Binder design against an ATLF-like domain from Lachnospiraceae

The binder covered a surface of this ATLF-like domain-containing protein where several helices, short strands and loops meet, presenting aromatic and aliphatic side chains among charged ones. All structures and outcomes described here were computed, with binding inferred from models of the complex rather than measured.

Target sequence: MRKTGPKADEKVLSAFEKLGFHLKFDCTVSYAGYFEARTKSITLSDNDDTIYHELGHFLAFISGNTDKNETFKTIYESEKNLFTGVRKAYATQNASEYFAESYRDYVLEPARLKKERPKTYKAIQTALGKVTNAQIEKIKKVYAVIWKDV

Starting design, a 94-residue minibinder: NAELIKQIKEFGDFTDEQFAILQKLSPDRLNALRRMFQPPSPYPKDAEDGSPDGEAFKKANEEFRKKHGLSPAEKRRIIAAIIKQAEEEMRAAQ

The predicted pose of the binder on its target:
Amino acid sequence: MRKTGPKADEKVLSAFEKLGFHLKFDCTVSYAGYFEARTKSITLSDNDDTIYHELGHFLAFISGNTDKNETFKTIYESEKNLFTGVRKAYATQNASEYFAESYRDYVLEPARLKKERPKTYKAIQTALGKVTNAQIEKIKKVYAVIWKDV
Amino acid sequence: NAELIKQIKEFGDFTDEQFAILQKLSPDRLNALRRMFQPPSPYPKDAEDGSPDGEAFKKANEEFRKKHGLSPAEKRRIIAAIIKQAEEEMRAAQ
């Protein structure tokens, strides 16, 4: 967790621990990574920078589903074609994947993201600002019934 | 809430009774249902495998859904659990 994703924001790492989320490694899967809110897990096939994409999904979740709101969808539509990283087709397939891949860029190349996609950069900062103790307690309450058997 | 409920219907099998209750749920509860029913795509190992039209991407998604997908019964249990919790909280607040 902190050993695999040390560059992630402290708010994100702390929330991951406080919510009881698990990092799993499974070399048998056909994908590099997956985030699953239902089971409180991130699964990686290898120890690489894939963790920051999956932590991007986690941030979207704990910030109040900001990847799904109309404000972020507008930013996605205005800046998605400015994406220059690898996996462009995957990263721009929808607003949720764009948010997650952009968090990876925010962590690994923040100056480049800020310069090339400034609205996306600011949207990620806004999402980080929504990760408060009150928000984490609300998530625990809302998801308690789902997570009871996890 | 109407657009959010429409999105949730697209992914779940709801009884008429459950669907009527969806109309009364808070945005937080509706968003929880949507989060459960709209999982993200698996992250591809290779950049070329990330194309939505590629055979490798399709195969990875099929394997993912088989391993991590919700069965109709699991979806019904999640719906029932969230609705029951919401009703209990509403009664406790009276």

The binder met the target with its third, fourth and fifth helices and the long loop between the third and fourth. Each trial was built on, and compared with, the best design so far, called the baseline.

Trial 1. The paired edits D28→G/I82→V were disfavored by the calculation. In the binder's third helix, D28 had formed a salt bridge with target K138, whereas glycine only grazed target V142. In the fifth helix, valine still rested against target I146. The lost charge pair and glycine's poor helix propensity were plausible causes, but neither edit was tested alone.

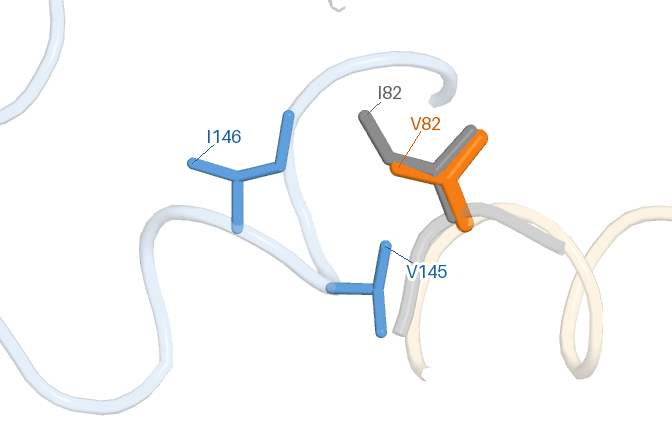
The I82→V edit beside target V145 and I146, with the old side chain gray, the new one orange and target residues blue. In every panel, a dashed line is a polar contact in that particular model; some don't hold up in repeat predictions, and the text doesn't count them.

Trial 2. Y43→N/P44→W, both in the long loop, was predicted to be harmless. Asparagine kept the backbone hydrogen bonds to target A32 and G33 and hydrogen-bonded to target R87, but lost the tyrosine's contacts with target T50 and E101. Tryptophan lay against target Y31 and Y90, where proline had met R87 and Y90. Gains and losses may have cancelled, and the baseline stayed.

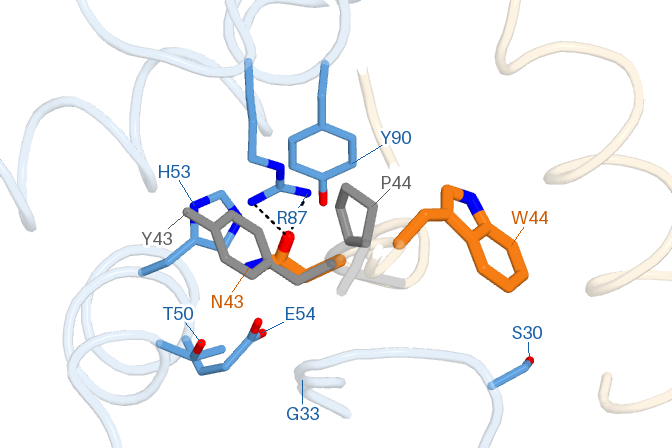
Y43→N/P44→W with target S30, G33, T50, H53, E54, R87 and Y90.

Trial 3. S71→T left the modelled interface essentially unchanged and was not kept. Neither residue at this binder loop position made lasting contact with the target, so the added methyl group presumably had little to act on.

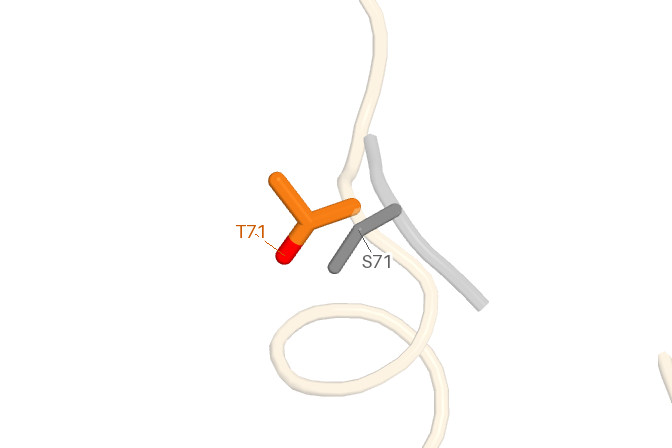
S71→T, with no target residue near enough to draw.

Trial 4. The calculation was indifferent to A60→Q in the binder's fourth helix. Alanine had brushed target S30, and the longer glutamine only brushed S30 and Y31. Contacts around binder P40 and S41 shifted without net benefit, and alanine stayed.

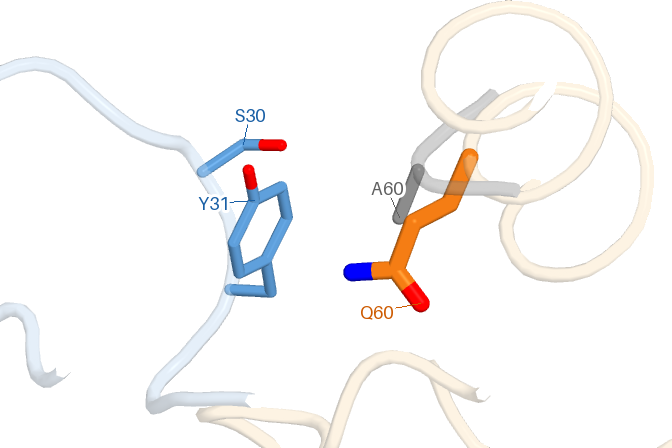
A60→Q near target S30 and Y31.

Trial 5. With Q38→Y/P52→Y, the modelled interface improved, and this pair of loop edits entered the baseline. Binder Y38 gave up the glutamine's hydrogen bond to target K68 and found no consistent partner. Binder Y52 lay against target R87, A89 and Y90, where proline had touched A89 and Q93. Target R87 also gained a salt bridge with binder D46 and a hydrogen bond with binder Y43. Closer engagement of that arginine may have helped, but neither edit could be credited separately.

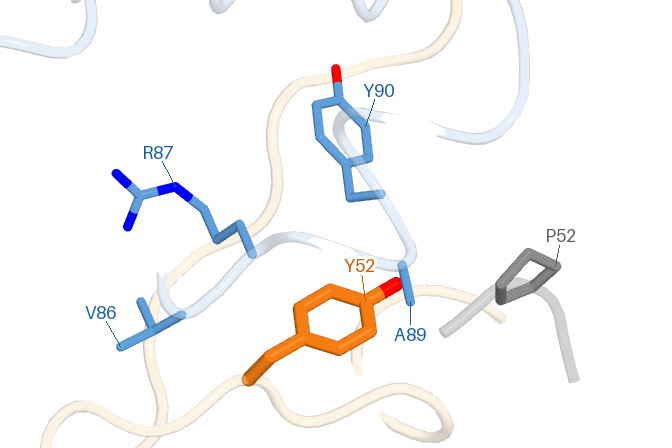
P52→Y with target V86, R87, A89 and Y90, the old binder superimposed on the new pose.

Trial 6. R29→K, in the third helix, was predicted to be helpful and was carried forward. On this baseline the arginine only skimmed target V142, as did the lysine, so local contacts did not explain the gain. Elsewhere, the backbone of binder N31 bonded to target N65, binder R35 met target A37, and binder I78 reached target I146, suggesting a small adjustment in how the helices sat.

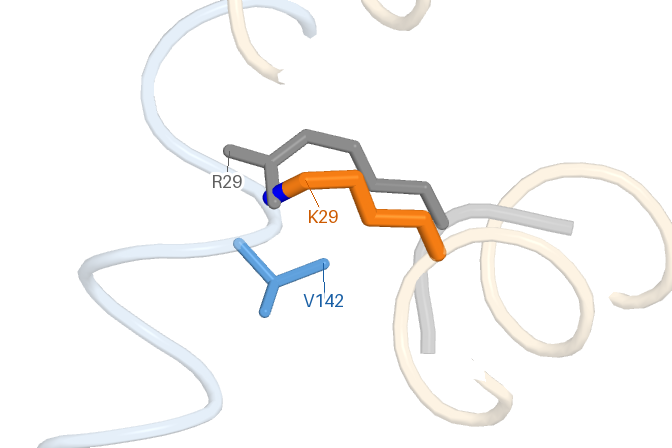
R29→K next to target V142.

Trial 7. K45→H made no appreciable difference to the prediction and was set aside. In the long loop, lysine had hydrogen-bonded to the backbone of target V29 and lain along target S30, Y31 and A32. Histidine kept the packing with Y31 and A32 and bonded instead to the Y31 backbone and target S45, apparently an even exchange.

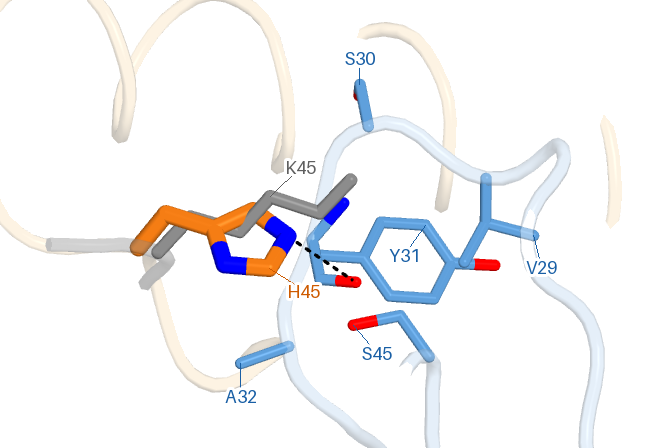
K45→H with target V29, S30, Y31, A32 and S45.

Trial 8. When Y43→N was made alone, the modelled interface deteriorated. Asparagine retained the backbone bonds to target A32 and G33 and hydrogen-bonded to target E54 and R87. It lost the ring's packing against target T50, R87 and E101 and the hydrogen bond to E101, so a small amide probably filled this site too poorly. The neutral result in trial 2 may have reflected the accompanying tryptophan or the earlier baseline.

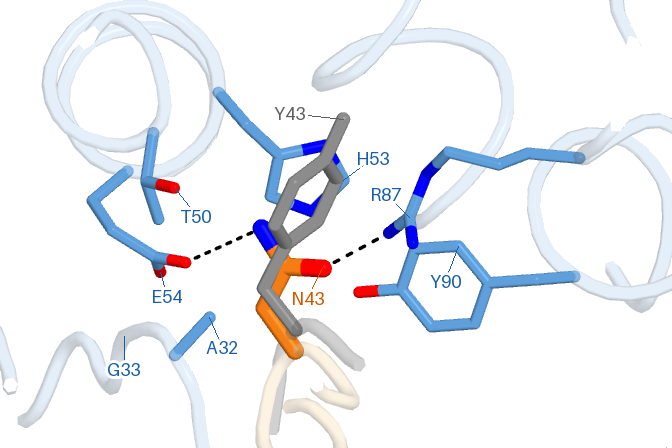
Y43→N with target A32, G33, T50, H53, E54, R87 and Y90.

Trial 9. Y38→E/Y43→K was strongly disfavored by the calculation. Both new binder residues formed salt bridges, E38 with target K68, which the tyrosine had hardly reached, and K43 with target E101. However, the lysine lost much of the aromatic packing and brought its positive charge close to target R87 and R104. Binder N31 also let go of target N65. Repulsion and poorer filling at position 43 were likely contributors, though the edits were not separated.

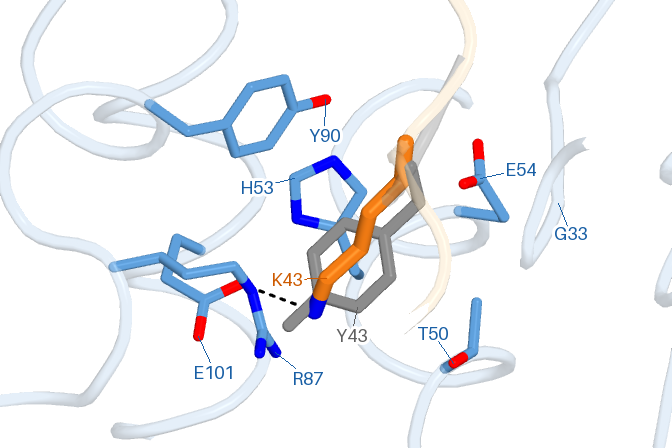
Y43→K with target G33, T50, H53, E54, R87, Y90 and E101.

Trial 10. R34→G, in the third helix, was predicted to be harmless but was not adopted. Arginine had leaned on target K68 while sitting near the like charge of target K73, and glycine held no contact. Relief of repulsion may have offset the lost packing. The binder N31 and R35 contacts gained in trial 6 also disappeared, which cast doubt on their importance.

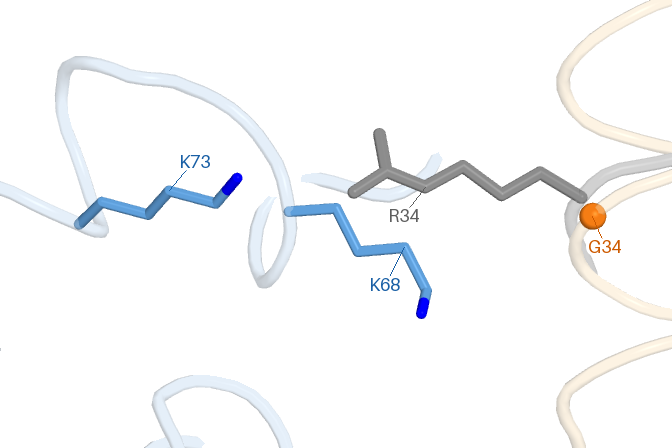
R34→G near target K68 and K73.

Trial 11. The modelled interface deteriorated sharply with P44→M. Methionine touched target Y90 just as proline had, but neighboring binder K45 lost its hold on target V29 and S30. Proline restricts the backbone and may have helped position this loop. That remained a partial explanation, because tryptophan had been tolerated here alongside N43 in trial 2.

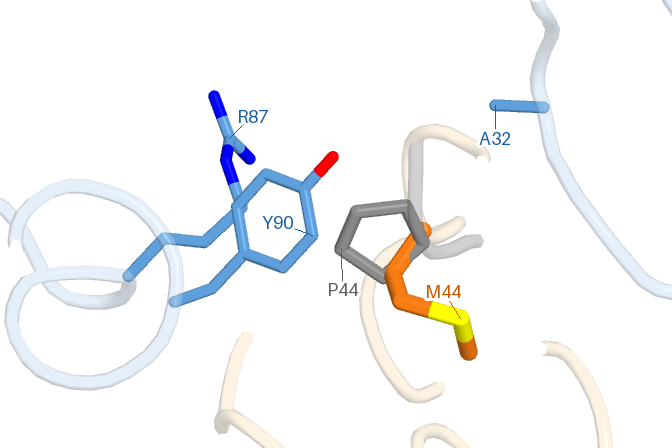
P44→M with target A32, R87 and Y90.

Trial 12. Y52→E left the prediction about level, and tyrosine was retained. Glutamate lost the ring's contacts with target R87, A89 and Y90, and the salt bridge from binder D46 to R87 also went. Meanwhile binder S41 engaged target Y90 and binder F57 reached target A89, perhaps compensating. This argued against treating the Y52 contacts as the whole reason for the gain in trial 5.

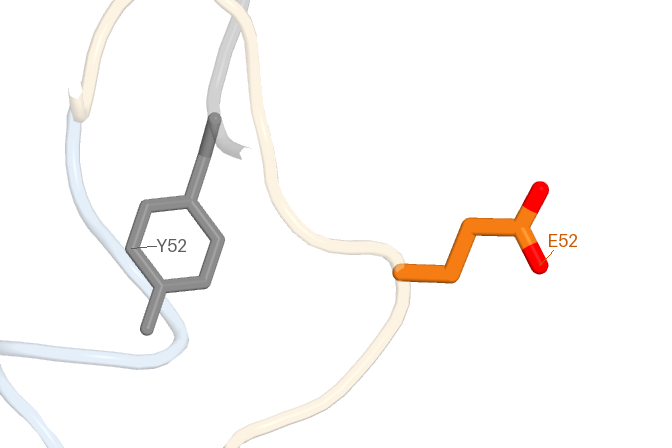
Y52→E, with the old binder superimposed on the new pose and no target residue near enough to draw.

Trial 13. N31→Y/L70→W was predicted to be very harmful. In the third helix, binder N31 had nestled against target N65 with a backbone hydrogen bond, while tyrosine made only glancing contact with target N65 and Y143. At loop position 70, tryptophan met target R38 as leucine had. Either larger ring may have fitted badly, and the pairing left the cause unresolved.

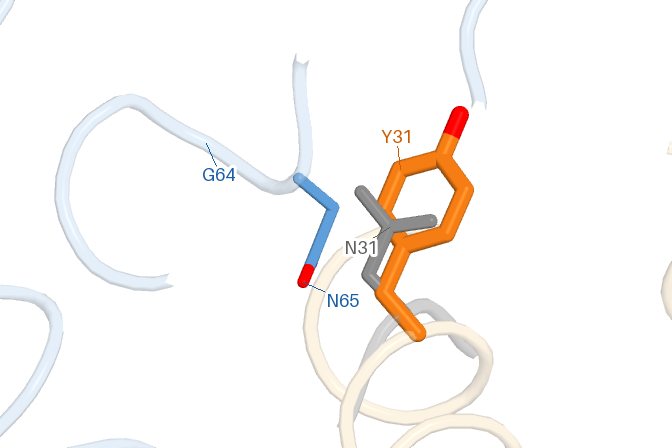
N31→Y beside target G64 and N65.

Trial 14. The calculation disfavored R35→I in the third helix. Arginine had combined packing against target A37 and F61 with a hydrogen bond to target N65 and a salt bridge to target D67. Isoleucine touched F61 and N65 but could supply neither polar bond, and binder N31 lost its N65 contacts too. The site appeared to suit a long side chain with a charged tip.

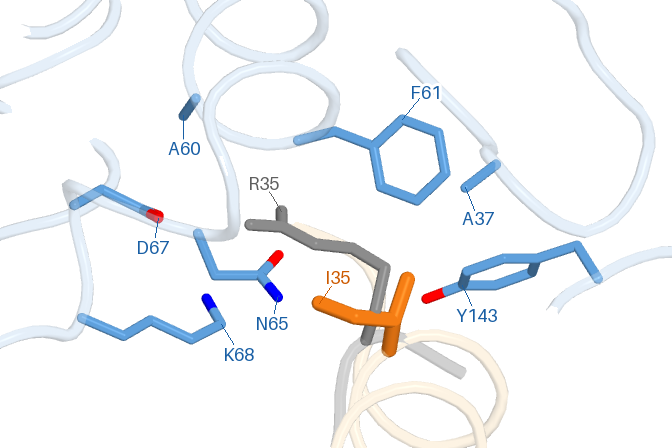
R35→I with target A37, A60, F61, N65, D67, K68 and Y143.

Trial 15. F57→Y, in the fourth helix, was favored by the calculation and joined the baseline. Both rings lay against target Y90, and binder P44 regained contact with target R87. No hydrogen bond from the new hydroxyl to the target was seen, so any benefit may have come indirectly, through the seating of the loop.

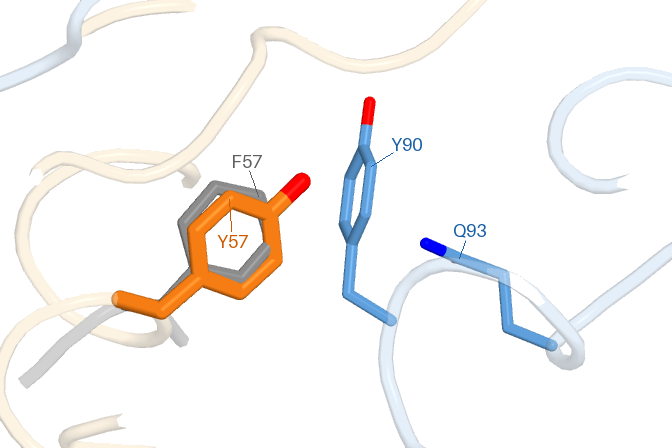
F57→Y with target Y90 and Q93.

Trial 16. G50→A was predicted to be harmful and was dropped. Glycine in the long loop had just grazed target V86, and alanine made no lasting contact. Binder S41 gained contacts with target Y90 and E97, but binder D46 and Y52 disengaged from target R87, and binder Y43 lost its packing with target A32. Glycine may have allowed a backbone shape that alanine resisted, since similar losses at R87 had been tolerated in trial 12.

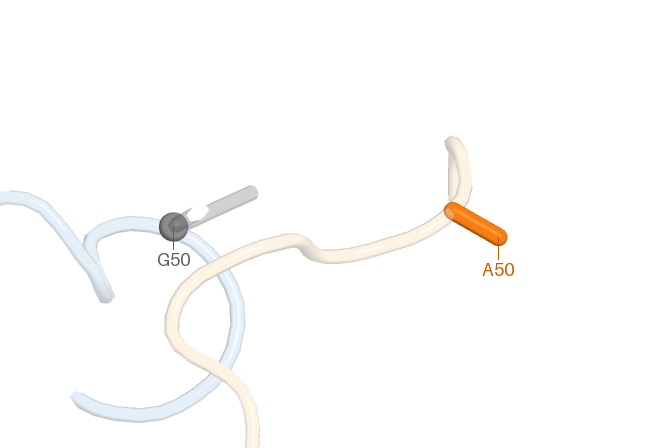
G50→A, with the old binder superimposed on the new pose and no target residue near enough to draw.

The best design was the one from trial 15, carrying R29→K/Q38→Y/P52→Y/F57→Y. Its interface was predicted with confidence and was far more favorable in the calculation than the starting one.

Final design: NAELIKQIKEFGDFTDEQFAILQKLSPDKLNALRRMFYPPSPYPKDAEDGSYDGEAYKKANEEFRKKHGLSPAEKRRIIAAIIKQAEEEMRAAQ

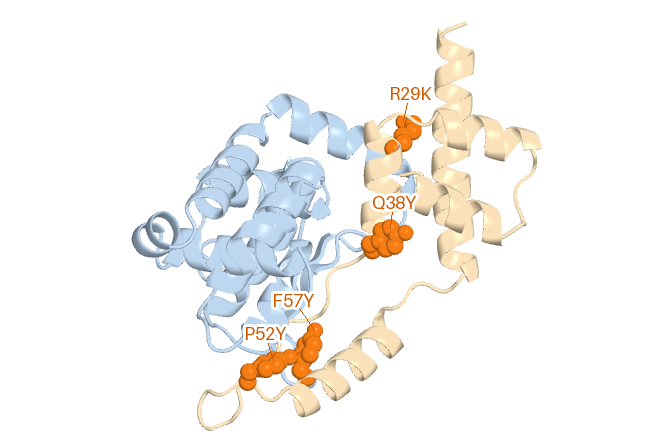
The whole final complex, with the target pale blue, the binder pale orange and side chains that differ from the start as orange spheres.

For this target, the predictions favored a loop that paired its backbone with target A32 and G33 and placed binder Y43 among target H53, R87, Y90 and E101. They preferred proline to methionine at binder position 44, glycine to alanine at 50, and tyrosine to phenylalanine at 57, against target Y90. In the third helix they favored binder R35, reaching target N65 and D67, and lysine at 29. Binder D28 opposite target K138, N31 beside target N65, and aliphatic I82 and L70 against target I146 and R38 seemed worth keeping, on the evidence of paired edits only. Binder positions 34, 45, 52, 60 and 71 tolerated the substitutions tried. The predictions argued against a small or positively charged residue at 43, a purely hydrophobic one at 35, and enlarging 31 and 70 together.